The target is UDP-N-acetylmuramoylalanyl-D-glutamyl-2,6-diaminopimelate--D-alanyl-D-alanine ligase from Lactobacillales, an enzyme of cell wall synthesis.

Target sequence, possibly a single domain: MKLTIHEVAQVVGAKNDVSIFEDTQLEKAEFDSRLIATGDLFVPLKGARDGHDFIETAFENGATATLSEKEIANHPYILVDDVLAAFQSLASYYLEKMDVDVFAVTGSNGKTTTKDMLAHLLSTTYKTYKTQGNYNNEIGLPYTVLHMPEGTEKLVLEMGQDHLGDIHLLSELAHPKQPS

Starting design, a 73-residue minibinder: RKRFFKLYIESDEELVKVVAKVAAVIVKKSNEDPKSFKKFARKALIKFFEKEGFPDEDDYIEFLEEVLEEVER

A model of the two together, with the target as the first chain:
């Protein structure tokens, strides 16, 4: 994603003074501490366990900074009230910054097959990226956006069966008063 | 400016509109006649729809004609 610590902090509305940290460029935003590589931003999400419990592991694996709902000693951090909301806001900012057309597929059965068909047709002419695996929910959609390759021209997003939640999330990411 | 396409699919009519939107994007980039899309799309879509119950060539032709009509609107 090639954003700096201070840029991310501004986008997500950091609660702490990040100017005390070096303004280092971040590689990927990653929520699984086991997938952290050198230069990554750790995104501690809540799930079966609280991702904040893995912040030290993320830095051991090479994280440059972390989002956090708590003050962090001895590491660069970006303090926010809600890490998931910050992650989604960051994805919305990045999508706005990218020059990409978005095809968001929702509905009943056949969404994955339809997404694959549309991405296949688009890829005959454009550099195309699509939802990977089952990354189609409130975490998977912002993850897909932030992991989109540079120079992607068309983005095909699959939204999950929770149609109402997916519409709201897409609205926040894509500024939905404009989809046609 | 960036374009956003929200694609909701519950019926064959909605699928036609979805494919037409993708076709319009491809046609505009290529600056080609919409019929050029029909030729390439026919081959790609035959395999796709064989599992969905479009075994008859007339069904594929009718579907692609509906897509072209929608693109030209």
């Amino acid at each position: 994603m090639k954003l700096t610590i201070h840029e991310v902090a501004q986008v997500v509305g950091a609660k702490n003074d990040v100017s005390i940290f070096e303004d280092t460029q971040l590689e990927k935003a990653e929520f699984d501490s086991r997938l952290i590589a050198t230069g990554d931003l750790f995104v501690p999400l809540k799930g079966a366990r609280d991702g904040h419990d893995f912040i030290e592991t993320a830095f051991e694996n090479g994280a440059t900074a972390t989002l956090s709902e708590k003050e962090i000693a001895n590491h660069p951090y970006i303090l926010v009230d809600d890490v998931l909301a910050a992650f989604q806001s960051l994805a919305s900012y990045y999508l706005e910054k990218m020059d990409v057309d978005v095809f968001a597929v929702t509905g009943s059965n056949g969404k994955t097959t339809t997404k694959d068909m549309l991405a296949h047709l688009l890829s005959t002419t454009y550099k195309t990226y699509k939802t990977q695996g089952n990354y189609n929910n409130e975490i998977g959609l912002p993850y897909t956006v932030l992991h989109m390759p540079e120079g992607t021209e068309k983005l095909v997003l699959e939204m999950g069966q929770d149609h109402l939640g997916d519409i709201h999330l897409l609205s926040e990411l894509a500024h939905p008063k404009q989809p046609s | 400016r960036k374009r956003f396409f929200k694609l909701y699919i519950e019926s064959d009519e909605e699928l036609v509109k979805v494919v037409a939107k993708v076709a319009a994007v491809i046609v505009k980039k290529s600056n080609e006649d919409p019929k050029s899309f029909k030729k390439f799309a026919r081959k790609a879509l035959i395999k796709f729809f064989e599992k969905e119950g479009f075994p008859d060539e007339d069904d594929y032709i009718e579907f692609l004609e509906e897509v072209l009509e929608e693109v030209e609107r």

All structures and binding changes described here are computed, and none has been checked by experiment. The starting design has an N-terminal strand followed by helices, and the prediction finds no settled way for it to sit on the target. Each round alters the parent, meaning the best design so far. Residues numbered up to 73 below are the binder's, and those with higher numbers are the target's.

## Round 1: F4L+L7M+V25L

F4L+L7M+V25L comes out behind in the prediction and is dropped. It exchanges one hydrophobic side chain for another at two strand positions and one in helix 1. Neither design has a reliable placement, so contacts cannot explain the difference.

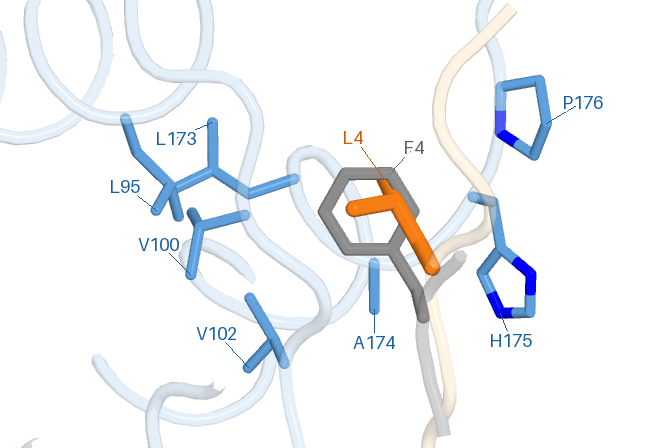
F4L near target V102, A174 and H175, with the old side chain in gray, the new one in orange and target residues in blue. Dashes in these pictures mark polar contacts in a single prediction; the text goes by what most predictions agree on, which may be fewer bonds.

## Round 2: R1E+Y8R+I9V

R1E+Y8R+I9V is computed to be favorable and becomes the parent. The binder now has a defined position, with its strand paired to the target strand from V102 to T106 and its helices against the target helix that carries M117 and L121.

V9 forms a backbone hydrogen bond with target T106, R8 only grazes that residue, and E1 has no lasting contact. Valine suits a strand and its smaller size may ease the pairing, but none of the substitutions can be credited alone.

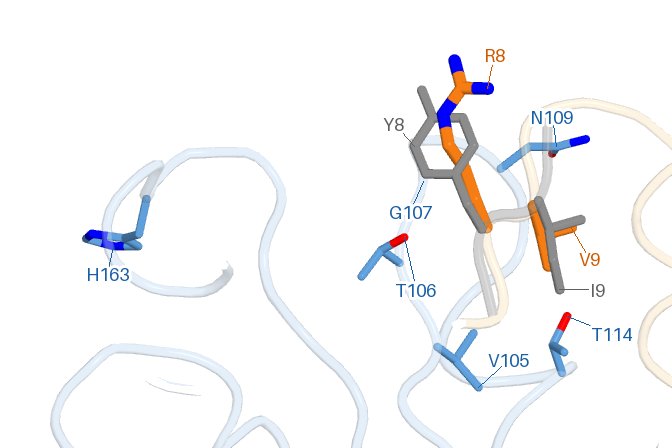
I9V and Y8R beside target V105, T106, G107 and T114.

## Round 3: K6Q+I26P

K6Q+I26P is expected to be a weaker binder, so the parent stays. In the parent, K6 brushes target A104, while I26 in helix 1 rests against L121, L122, T125 and Y126. The variant has no dependable placement. Proline lacks the amide hydrogen a helix needs, which makes it the likelier cause, though K6Q may contribute.

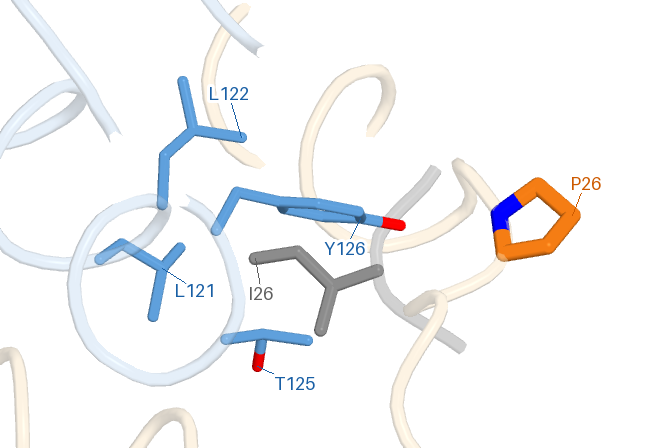
I26P laid onto the parent's pose, with target L121, L122, T125 and Y126.

## Round 4: V9L+E10F

V9L+E10F falls far behind in the prediction and is discarded. The parent's V9 pairs with target T106, and E10, in the following loop, lies against G107 and hydrogen bonds to the backbone and side chain of S108. A phenylalanine side chain cannot form such bonds, and leucine favors strands less than valine does. Either could explain why the variant no longer docks convincingly.

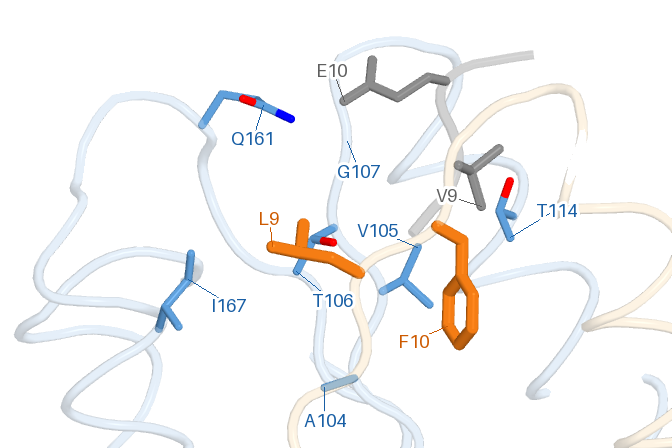
V9L and E10F superimposed on the parent's pose, near target V105, T106, G107 and T114.

## Round 5: F4L+F5L

The computed effect of F4L+F5L is unfavorable, and both phenylalanines stay. F4 nestles against target V102, A104, L170 and A174. F5 lies on F103 and makes backbone hydrogen bonds with V102 and A104. With two leucines the placement becomes uncertain, suggesting that at least one ring supplies packing that leucine cannot match.

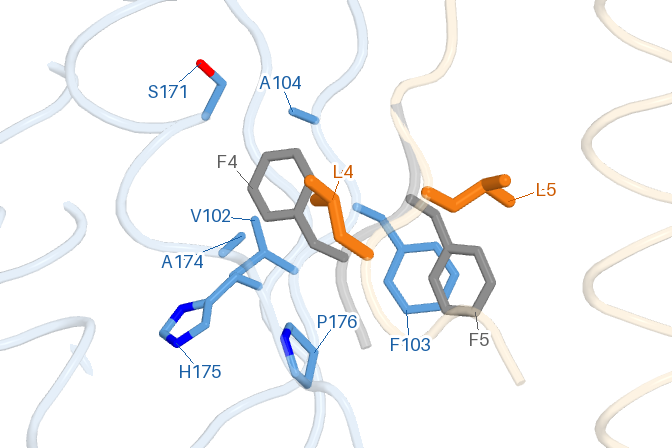
F4L and F5L with target V102, F103, A104 and A174.

## Round 6: F5S+L7N+R8L

F5S+L7N+R8L is expected to bind more weakly and is not kept. In the parent, F5 and L7 both cover target F103, and L7 also meets V105 while its backbone pairs with A104 and T106. R8 makes little contact. The variant has no clear pose, plausibly because small polar side chains at 5 and 7 remove the hydrophobic cover over the paired strands.

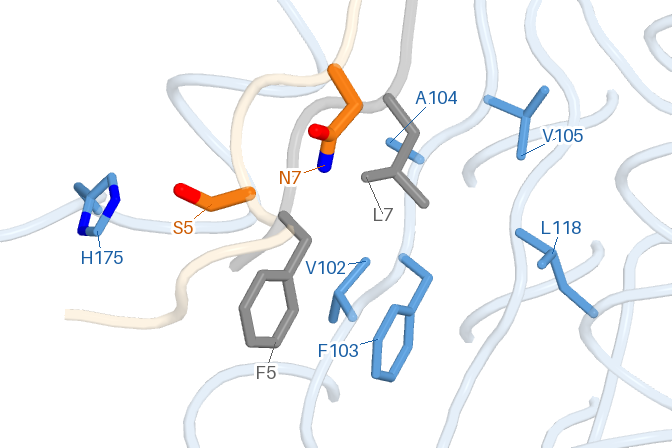
L7N and F5S placed on the parent's pose, among target F103, V105 and L118.

## Round 7: V18W+I26D

With V18W+I26D the design comes out behind in the prediction, leaving the parent in place. Both positions are in helix 1, where V18 contacts target L118 and I26 meets the patch around L122. The variant cannot be placed reliably. Tryptophan may be too bulky, or the short, charged aspartate may suit the helix and the patch poorly; this round cannot separate the two.

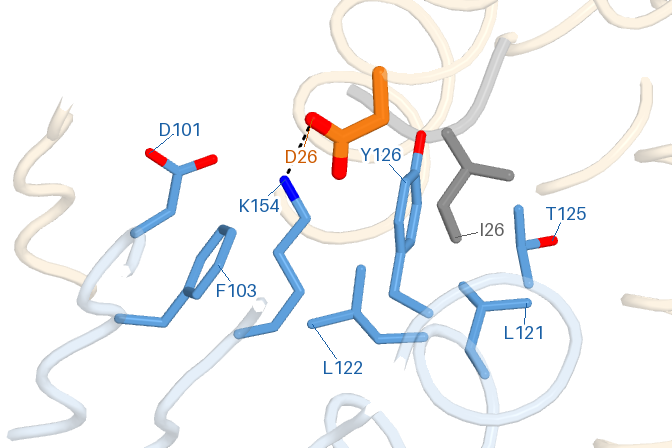
I26D with target D101, F103, L122, Y126 and K154.

## Round 8: R8Q

R8Q is computed to be about neutral, and the parent keeps its arginine. R8 skims target T106, and Q8 skims T106 and G107. With so little contact, the charge at this position appears to matter little.

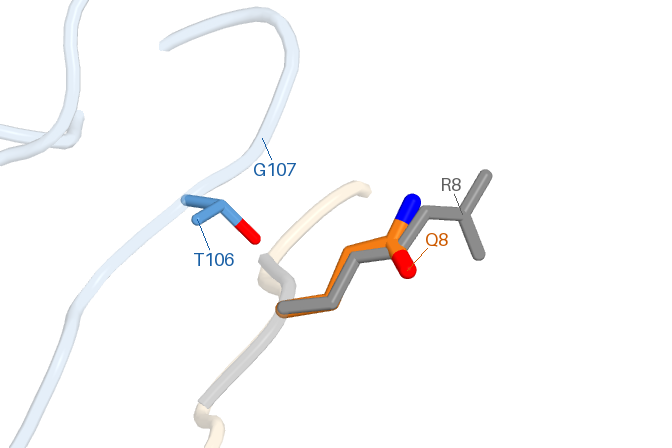
R8Q next to target T106 and G107.

## Round 9: F5Y+L15M

F5Y+L15M comes out ahead in the prediction and is carried forward. Y5 preserves the backbone bonds to target V102 and A104 and the contact with F103. In helix 1, M15 lies against G110, whereas L15 lies against T114 in the parent.

Elsewhere, V9 picks up T114, I26 loses Y126, and E52 moves near the like-charged target D116. A better fit around the start of the target helix may outweigh those apparent costs, but the share of each substitution is unknown.

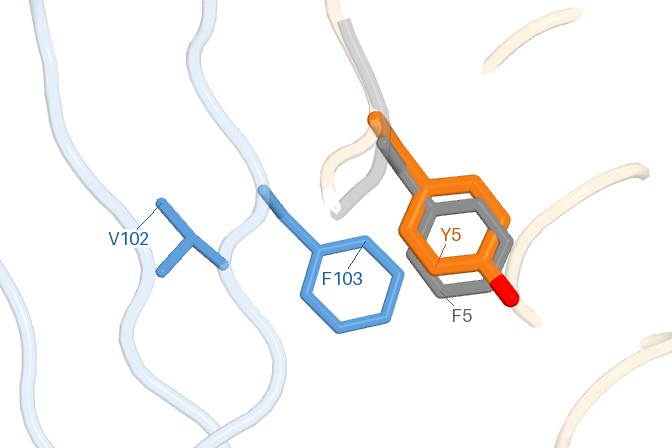
F5Y beside target V102 and F103.

## Round 10: Y5M+E10M+F54Q

Y5M+E10M+F54Q is computed to be strongly unfavorable and is set aside. It takes away the ring on target F103 and the carboxylate at S108, and no trustworthy pose remains. F54, in a loop, has no regular target contact, although it could matter to the binder's fold. This large loss and that of round 4 both involve replacing E10, which implicates the glutamate without isolating it.

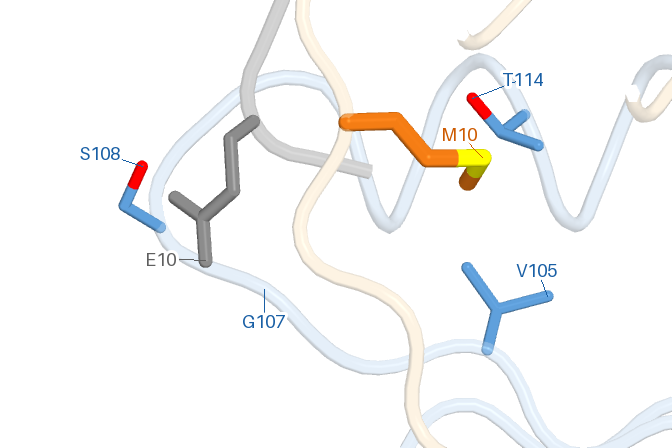
E10M overlaid on the parent's pose, near target G107, S108 and T114.

## Round 11: F40Y+A41M

F40Y+A41M is expected to be a stronger binder and becomes the parent. Both positions are in helix 2. Y40 keeps the ring's contact with target T124 and adds a hydrogen bond to it. M41 reaches L121, where A41 makes no consistent contact. Each substitution adds an interaction without displacing another, and either or both may account for the gain.

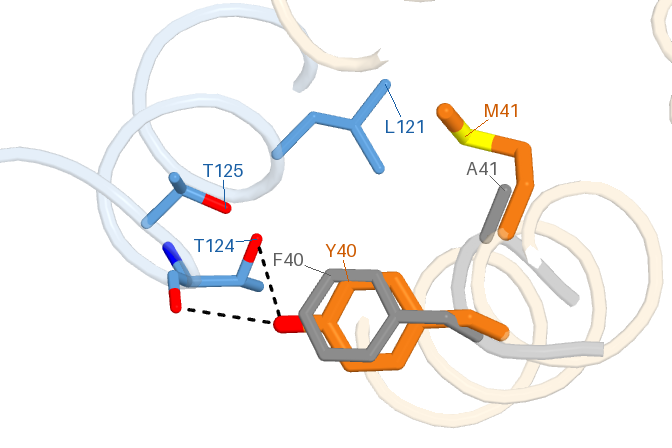
F40Y and A41M facing target L121, T124 and T125.

## Round 12: L45A

L45A alone puts the design far behind in the prediction, so leucine stays. L45 in helix 2 presses against target M117 and L121, and alanine holds on to neither. As a single substitution, this is direct evidence that the position matters, probably because leucine fills a hydrophobic space between the two helices.

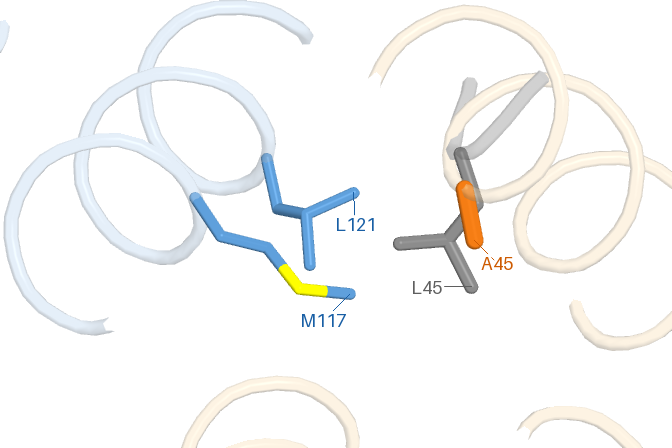
L45A opposite target M117 and L121.

## Round 13: A44E

A44E comes out roughly level in the prediction and is not adopted. E44 retains the backbone hydrogen bond to target H120, adds one from its side chain, and touches T124. Meanwhile Y40 loses its hydrogen bond to T124, so the gains and the loss may cancel.

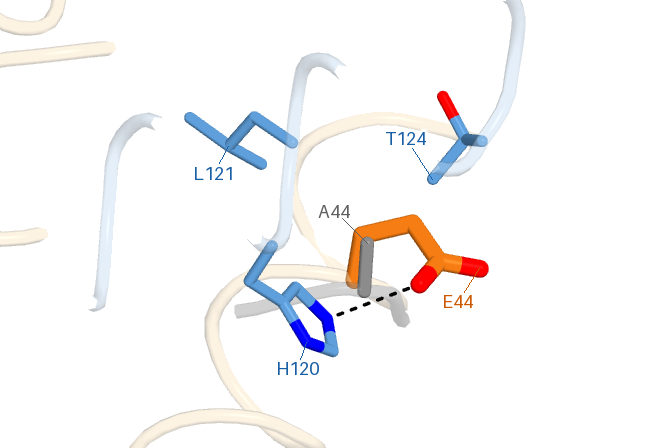
A44E with target H120, L121 and T124.

## Round 14: Y5H+K47S+F48Y

The prediction for Y5H+K47S+F48Y is unfavorable, and the parent is retained. The local contacts do not show why. H5 keeps the strand pairing and target F103, S47 turns a faint contact with H120 into a hydrogen bond, and Y48 still covers D116, M117 and H120 while adding a backbone bond to H120.

At the N-terminus, R3 gains a salt bridge with target D99 but loses its backbone bond to D101, and K2 loses its bonds to L95 and E96. That rearrangement may contribute, as may the greater polarity at 5 and 48.

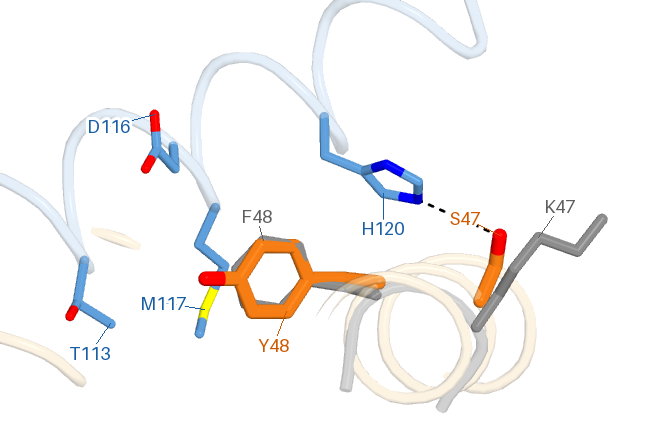
F48Y and K47S alongside target T113, D116, M117 and H120.

## Round 15: I26E

I26E is computed to be favorable and is kept. I26 contacts target L121, L122 and T125. E26 keeps L122, reaches F103, makes a backbone hydrogen bond to Y126 and forms a salt bridge with K154. M15 also gains T113, while V18 loses L118 and K29 loses Y126.

The salt bridge plausibly outweighs the nearby negative charge of target D101, with glutamate's methylene groups preserving some packing. The shorter aspartate of round 7 may be unable to do both, although V18W clouds that comparison.

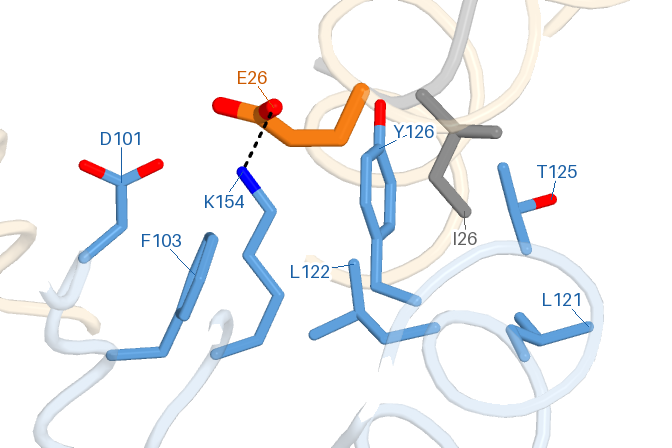
I26E among target D101, F103, L122, Y126 and K154.

## The resulting design

The best design is that of round 15, which carries R1E+F5Y+Y8R+I9V+L15M+I26E+F40Y+A41M. It is expected to be a far stronger binder than the starting design, and its interface is modelled with confidence.

Final sequence: EKRFYKLRVESDEEMVKVVAKVAAVEVKKSNEDPKSFKKYMRKALIKFFEKEGFPDEDDYIEFLEEVLEEVER

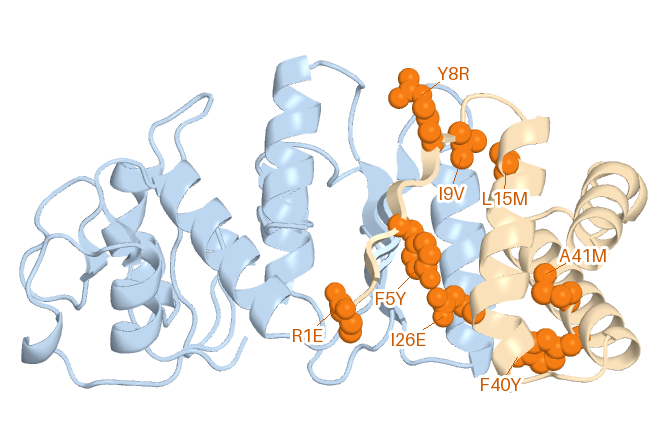
The whole final complex, with the target in pale blue, the binder in pale orange and side chains that differ from the start as orange spheres.

## What the target wants

The predictions favor a binder strand, residues 3 to 9, whose backbone pairs with target V102 through S108. It does best with aromatic rings at 4 and 5, leucine at 7 over F103 and V105, and valine at 9. Polar contacts flank it, with K2 bonding to the target backbone around L95 and E10 to S108. These preferences rest on contacts and combined substitutions, so they are less certain for any one position.

Against the target helix, the predictions favor a hydrophobic face. L45 on M117 and L121 has the clearest support, and V19, V22, M41, F48, F49 and F63 complete the modelled surface, with M15 near G110 and T113. Polar groups appear useful where they find a partner, as E26 does with K154 and Y40 with T124. Positions 8 and 44 tolerate glutamine and glutamate, respectively, without predicted gain.

The predictions argue against shortening L45 to alanine and, more tentatively, against hydrophobic replacements for E10, small polar residues at 5 and 7, tryptophan at 18, and proline or aspartate at 26. Neither round that adds hydrogen bonds to target H120 brings a computed benefit, so each new contact should be weighed against what is lost around it.